# Minibinder design against a Streptomyces YwqK family antitoxin

Target sequence: MKTRIEEDDCDFGDDMLVYHNGEPLTGEVVTRDAEGRMISLVHYVGGITSGPQTHWYADGSKKTEGTVMRGEAVGEWRSWHANGQLSEYTLFSQHGEYMRRQRWDKDGNLTVDKSYTA

Starting binder: RSAAEQLIQIAKSDARLVLRNLLARVKRKRMISLEELKQVLDFMAEYSDIDENELAVLKEVIEEAKEKGLDEYAEAFQEFYNKLTQ

Co-folded model of the target and the binder:
Amino acid sequence: MKTRIEEDDCDFGDDMLVYHNGEPLTGEVVTRDAEGRMISLVHYVGGITSGPQTHWYADGSKKTEGTVMRGEAVGEWRSWHANGQLSEYTLFSQHGEYMRRQRWDKDGNLTVDKSYTA
Amino acid sequence: RSAAEQLIQIAKSDARLVLRNLLARVKRKRMISLEELKQVLDFMAEYSDIDENELAVLKEVIEEAKEKGLDEYAEAFQEFYNKLTQ
Repeated sequence: MKTRIEEDDCDFGDDMLVYHNGEPLTGEVVTRDAEGRMISLVHYVGGITSGPQTHWYADGSKKTEGTVMRGEAVGEWRSWHANGQLSEYTLFSQHGEYMRRQRWDKDGNLTVDKSYTA
Repeated sequence: RSAAEQLIQIAKSDARLVLRNLLARVKRKRMISLEELKQVLDFMAEYSDIDENELAVLKEVIEEAKEKGLDEYAEAFQEFYNKLTQ
């Protein structure tokens, strides 16, 4: 059963773990801005980020999404400008290493395109 | 894997979480070395997506570092903030 927990109910350790009610957190954590709008949904297992992550602008449009495996970003990650245009594509290895990074400005012009040698 | 390396791995996906960890470290006076901190902040300045929500946490980190008398750390955090807002 997935449990959705508010970030304000979490304790952040100096040991890289996130806790809820004294236990390393397993579940989904929601972050809200000052107006109560959802800006983040992050999955945790045993106090460590693991699973999908989605971040939003205050208006509900997507800002960033991707997957984390045991605290490391893996696979394809995408980010968007507030105007809805793609701003970044990143490909991570299964070990959280950059494999490719592409960035676009708000007009859709490619400004960064970098491939990394394994 | 050092604490700085672990924080950098987290920063690739969630800069806010890194700042929350750093805030917890400041509150407890359990900071990583100044050199390690600068590595983490330099990485975040170039690679992380930081907007008003992350900046709000960073402001708390700076204020707490000053309150705890961690002046060199507060200075490093302030330089990072200034770089992000220029």

The target was a YwqK family antitoxin from a Streptomyces toxin-antitoxin system, and the binder was a helical protein of 86 residues. The site lay mostly on the target's strands and loops. It included nonpolar Phe12 and Met16, acidic Glu7, Asp14 and Glu72, aromatic Trp77, Phe92 and Tyr98, and basic Lys63 and Arg101.

All structures and outcomes here reflect how a predictive model saw the interface; none was measured in a lab. Each mutant was built on and compared with the current lead, initially the starting binder.

## Mutant 1

Ser13Asn, Arg16Glu, Phe43Tyr and Tyr47Leu together decreased predicted affinity sharply. Binder Arg16 had formed a salt bridge with target Glu7, Ser13 had rested against target Trp77, and both aromatic residues had touched target Tyr98. The mutant could not be placed reliably, so its contacts were unknown. Repulsion between the new glutamate and target Glu7 was one plausible cause.

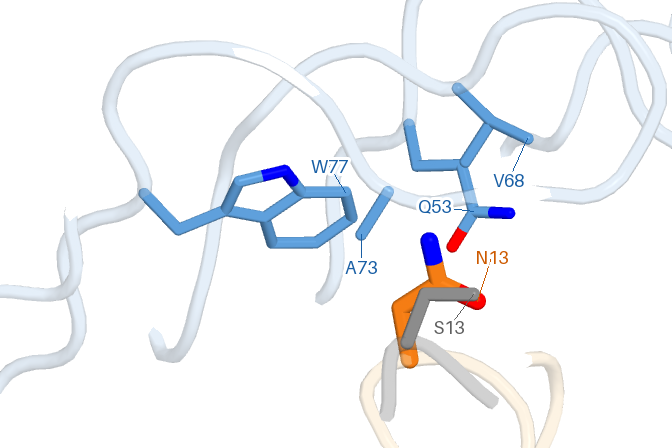
Ser13Asn overlaid on the earlier pose near target Gln53, Val68, Ala73 and Trp77, with the old side chain gray, the new one orange and target residues blue. Only one of the repeated predictions is pictured each time, with dashes for its possible hydrogen bonds; some don't hold up in repeat predictions, and the text doesn't count them.

## Mutant 2

With Ile10Lys, Arg20Glu, Arg25Glu and Glu54Phe, the design was far less likely to bind, by the model. Binder Arg20 had lain against target Phe12, and Arg25 had hydrogen-bonded to the backbone of target Asp14, while the other replaced residues were peripheral. No dependable pose emerged. Turning arginines into acids beside an acidic stretch of the target may have contributed.

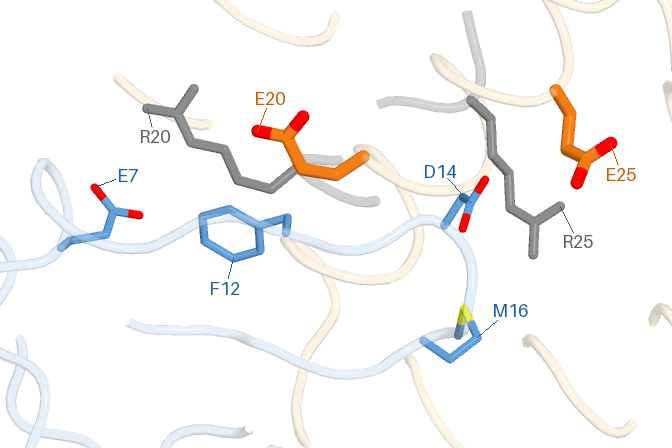
Arg20Glu and Arg25Glu near target Glu7, Phe12, Asp14 and Met16.

## Mutant 3

The combination of Lys12Phe, Asn21Asp, Arg25Gln and Phe43Gln underperformed badly in silico. The binder's new Phe12 found target Ala73, Trp77 and Thr90, but gave up the lysine's contact with target Tyr98 and its hydrogen bond to the Gly96 backbone. Binder Gln43 also left Tyr98, Gln25 lost the bond to target Asp14, and Asp21 switched its backbone partner from target Gly13 to Met16. The new packing apparently did not repay these losses.

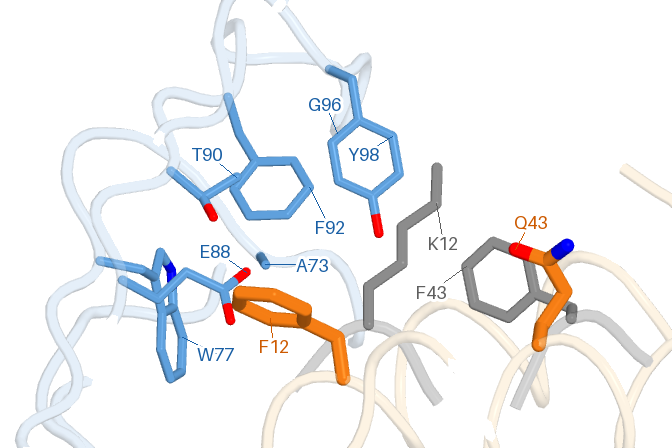
Lys12Phe and Phe43Gln with target residues including Trp77, Phe92, Gly96 and Tyr98.

## Mutant 4

Phe43Trp left predicted affinity about the same. Either ring leaned on target Tyr98, suggesting that the position had room for a larger aromatic but little use for its extra surface. Phe43 was kept.

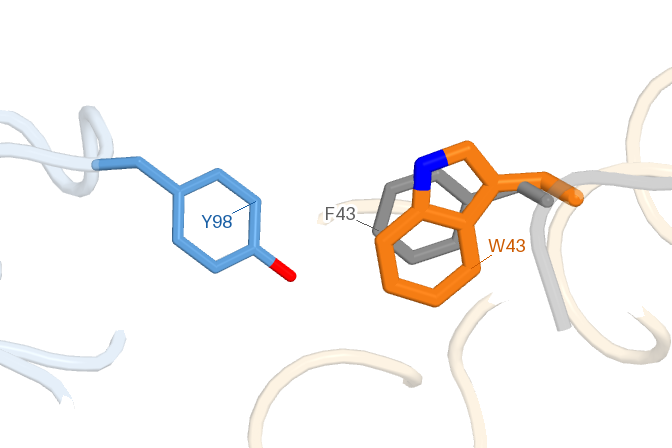
Phe43Trp beside target Tyr98.

## Mutant 5

Arg1Lys, Arg20Tyr, Ala24Met and Asp49Trp brought a large decrease in predicted affinity. The new tryptophan reached target Ser87, but the binder shifted. Its second helix lost contact with target Phe12 and Thr31, along with hydrogen bonds to Gly13 and Asp14, and Lys1 did not keep the salt bridge to target Glu72. The added bulk may have been incompatible with the original pose.

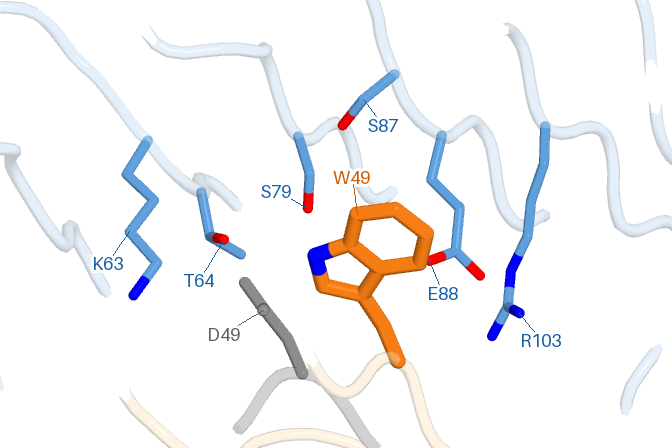
Asp49Trp with target residues including Lys63, Thr64 and Ser87.

## Mutant 6

Asn21His increased predicted affinity greatly, and this mutant became the current lead. The asparagine, in the binder's second helix, had hydrogen-bonded to the backbone of target Gly13. Histidine instead settled against target Phe12 and Met16, and binder Arg28 gained a hydrogen bond to the Phe12 backbone and a salt bridge with target Asp14. A flat, polar ring probably covered this nonpolar patch better than an amide while still suiting the nearby backbone.

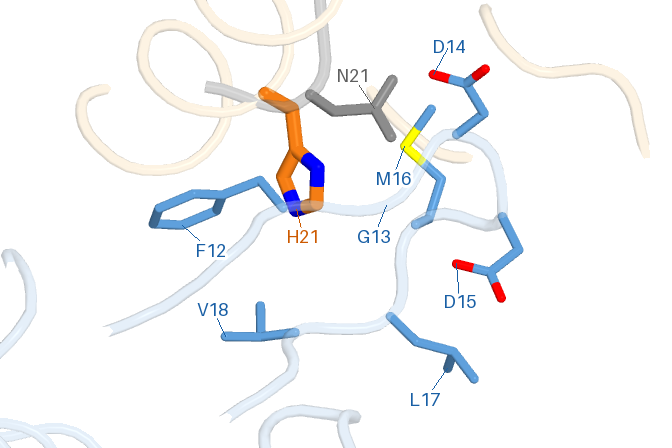
Asn21His beside the target stretch from Phe12 to Val18.

## Mutant 7

Ala3Tyr, Leu7Asn, Ser13Asn and Phe43Leu made binding much less likely, by the model. Binder Tyr3 met target Met16 as Asn7 largely withdrew from it, and Asn13 hydrogen-bonded to target Gln53 and His55. However, Leu43 lost target Tyr98, binder Tyr47 left target Arg101, and binder Arg28 and Arg30 each lost polar contacts. The added hydrogen bonds seemed a poor exchange for these losses.

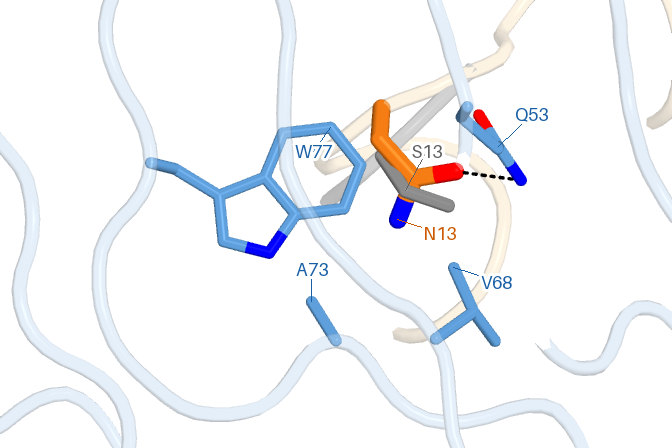
Ser13Asn among target Gln53, Val68, Ala73 and Trp77.

## Mutant 8

Glu54Asp, in the fourth helix, performed on a par with the current lead in silico and was not kept. The shorter acid no longer formed a salt bridge with target Lys63. Either that pairing mattered little, or new contacts from binder His21 to target Gly13 and binder Ala24 to target Phe12 offset it.

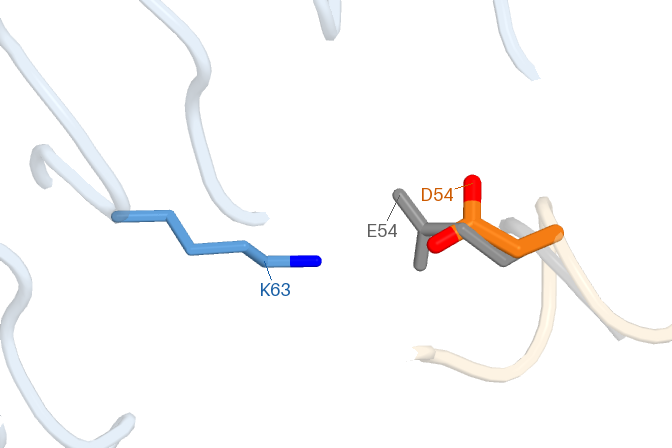
Glu54Asp near target Lys63.

## Mutant 9

After Leu7Ile, predicted affinity was essentially unchanged. Both isomers offered a similar hydrophobic surface to target Met16 from the first helix. Binder Ile10 also closed on that methionine, without evident benefit, and Leu7 stayed.

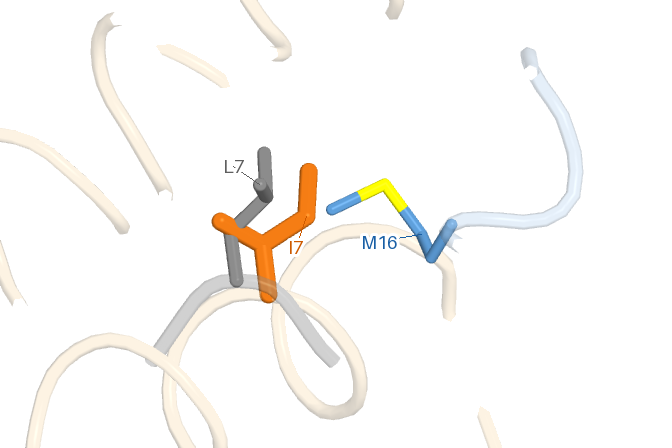
Leu7Ile beside target Met16.

## Mutant 10

Glu46Asp left the design about as likely to bind, by the model, and was not adopted. The glutamate's backbone had hydrogen-bonded to target Arg101, whereas aspartate only grazed target Arg101 and Arg103. That bond from the third helix appeared dispensable.

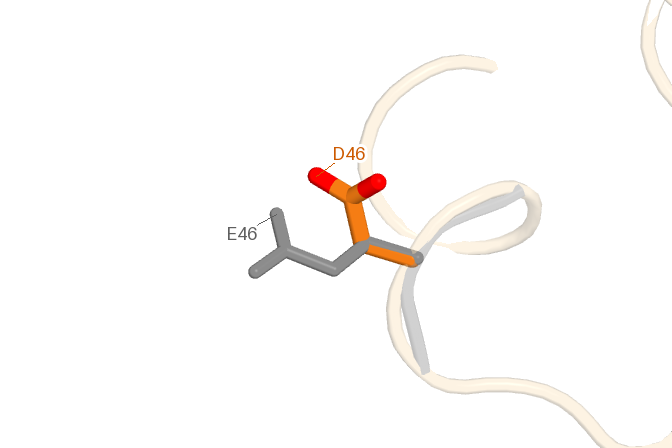
Glu46Asp, with no target residue near enough to be shown.

## Mutant 11

His21Val underperformed the current lead in silico. Valine still touched target Phe12 but no longer reached Met16. This single replacement supported the idea that binder position 21 benefited from a side chain large enough to span both.

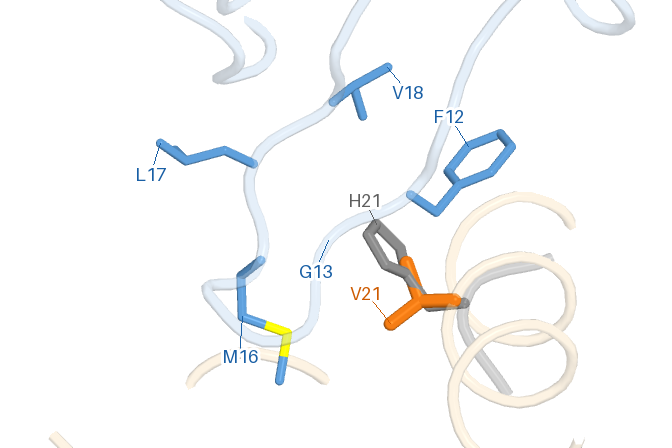
His21Val with target Phe12, Gly13, Met16, Leu17 and Val18.

## Mutant 12

Arg30His, Asp51Thr, Asn53Ile and Glu54Pro decreased predicted affinity. Binder His30 made a hydrogen bond to target Asp14 in place of a salt bridge, and Ile53 lost target Ile39. Binder positions 51 and 54 no longer paired with target Lys63, although Glu52 stepped in. Weaker charge pairing was a possible cause, as was strain from a proline in the fourth helix.

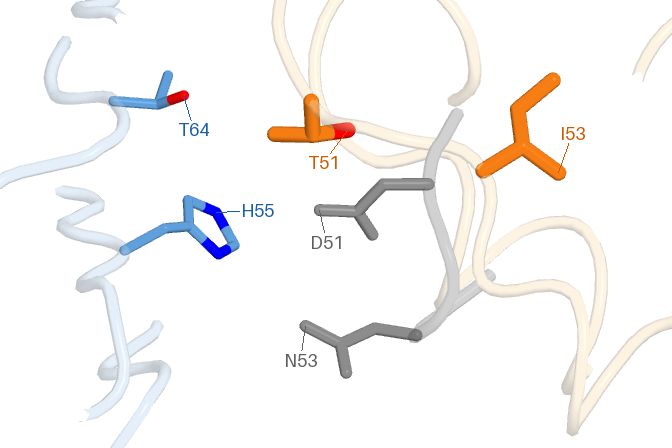
Asp51Thr and Asn53Ile near target His55 and Thr64, with the old binder overlaid on the new pose.

## Mutant 13

Carrying Gln6Arg, Asp14Tyr, Glu64Ile and Leu84Ala, this mutant outperformed the current lead in silico and took its place, with all four replacements retained. The binder's Asp14, in a loop, had touched target His55. Tyrosine extended across target Val42, Gln53 and His55 and hydrogen-bonded to Thr31, a role suited to a ring with a polar tip.

Binder Arg6 stayed against target Met16 and added a hydrogen bond to the Asp15 backbone. Binder Gln9 gained bonds to target Gly71 and Glu72, while Glu54 lost its salt bridge. Positions 64 and 84 made no lasting contact, so Tyr14 and Arg6 were the likelier contributors, though neither was tested alone.

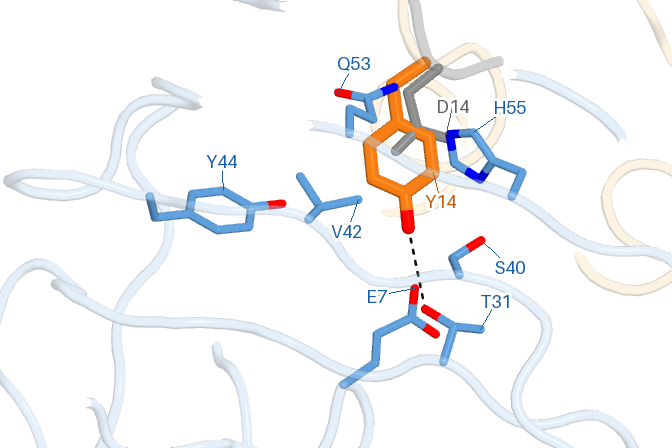
Binder Asp14Tyr with target residues including Thr31, Val42, Gln53 and His55.

## Mutant 14

Tyr47Asn made no appreciable difference to predicted affinity. The tyrosine had lain against target Tyr98 and Arg101, with its backbone bonded to Arg103. Asparagine hydrogen-bonded to target Arg101 through both side chain and backbone, perhaps an even trade of packing for polar contact. Tyr47 was retained.

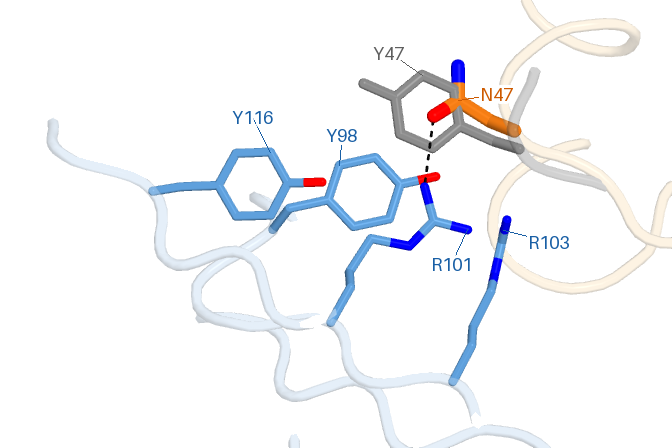
Tyr47Asn near target Tyr98, Arg101, Arg103 and Tyr116.

## Mutant 15

Ile10Met roughly matched the current lead in silico and was set aside. Isoleucine had made no stable contact, and methionine merely brushed target Met16. Binder Gln9 lost its hydrogen bonds to target Gly71 and Glu72, which suggested that they had added little to mutant 13.

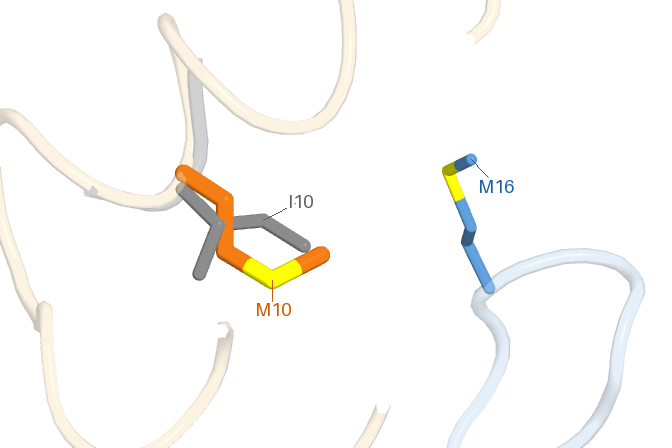
Ile10Met near target Met16.

## Mutant 16

With Arg1Phe, Arg6Lys, Ser13Asp and Phe43Leu, the design was less likely to bind, by the model. Binder Lys6 preserved the arginine's contacts, but Phe1 lost the salt bridge to target Glu72 and Leu43 again lost target Tyr98. Binder Asp13 bonded to target Gln53 yet placed a charge against Ala73 and Trp77, possibly at a cost in shedding water. Binder Tyr14 and His21 also lost hydrogen bonds, leaving several candidate causes.

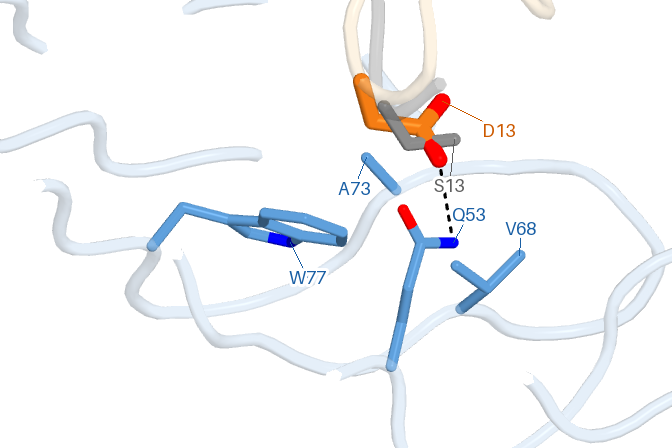
Ser13Asp among target Gln53, Val68, Ala73 and Trp77.

## Mutant 17

Leu23Glu left predicted affinity about level and was not carried forward. Neither side chain engaged the target, which probably explained why the second helix tolerated an acid at this position.

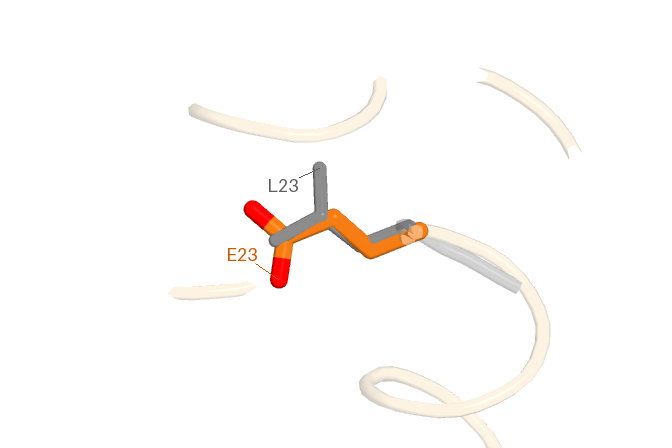
Leu23Glu, with no target residue within drawing distance.

## Mutant 18

Ser13Asn, Leu17Lys, His21Phe and Phe43Tyr together underperformed in silico. Binder Lys17 kept target Tyr44 but lost Phe12, bringing a charge to a nonpolar contact. Binder Phe21 spread over target Phe12, Met16, Leu17 and Val18, but lacked the hydrogen bond to Gly13 that histidine made in the current lead. Binder Tyr43 exchanged packing against target Tyr98 for a hydrogen bond, Asn13 stayed against target Trp77, and Tyr14 lost its bond to target Thr31. The effect of any one replacement could not be separated.

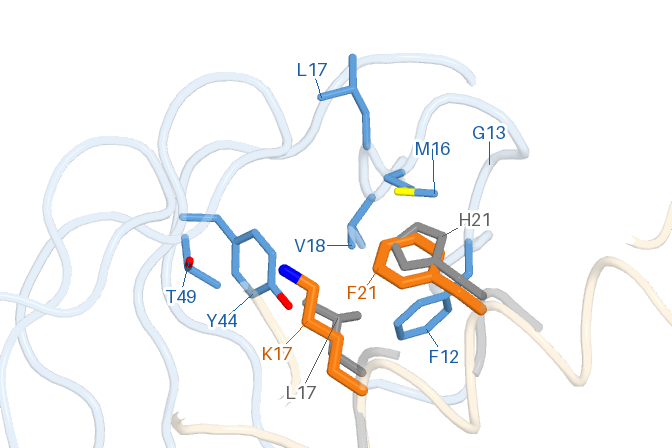
His21Phe and Leu17Lys with target residues including Phe12, Gly13, Met16 and Tyr44.

## The final design

The best design was mutant 13, which carried Gln6Arg, Asp14Tyr, Asn21His, Glu64Ile and Leu84Ala. It far outperformed the starting binder in silico, and its interface was predicted with confidence.

Final binder: RSAAERLIQIAKSYARLVLRHLLARVKRKRMISLEELKQVLDFMAEYSDIDENELAVLKEVIEIAKEKGLDEYAEAFQEFYNKATQ

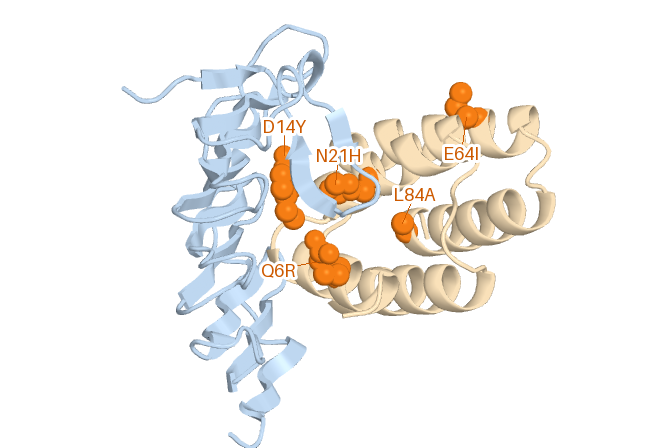
The final complex, with the target pale blue, the binder pale orange and side chains that differ from the start as orange spheres.

## What the target wants from a binder

The predictions most clearly favored histidine at binder position 21, where it could cover target Phe12 and Met16 and still bond to the backbone. They also favored tyrosine at 14 and arginine at 6, although these arrived as part of a group. Aliphatic residues at 7 and 17 completed the packing around target Met16, Phe12 and Tyr44.

The favored designs kept arginines at 1, 16, 20, 25, 28 and 30 facing target Glu72, Glu7 and Asp14, and an aspartate at 51 facing target Lys63. Against the target's aromatic patch they kept lysine at 12, a small serine at 13 and phenylalanine at 43, where tryptophan did about as well. Binder positions 10, 23, 46, 47 and 54 tolerated the single replacements tried.

The predictions disfavored valine at 21. On the weaker evidence of combined replacements, they also argued against acids facing the target's acidic residues, lysine at 17, asparagine or aspartate at 13, and side chains at 43 that gave up packing against target Tyr98. New contacts were generally not favored when they came at the expense of this established set.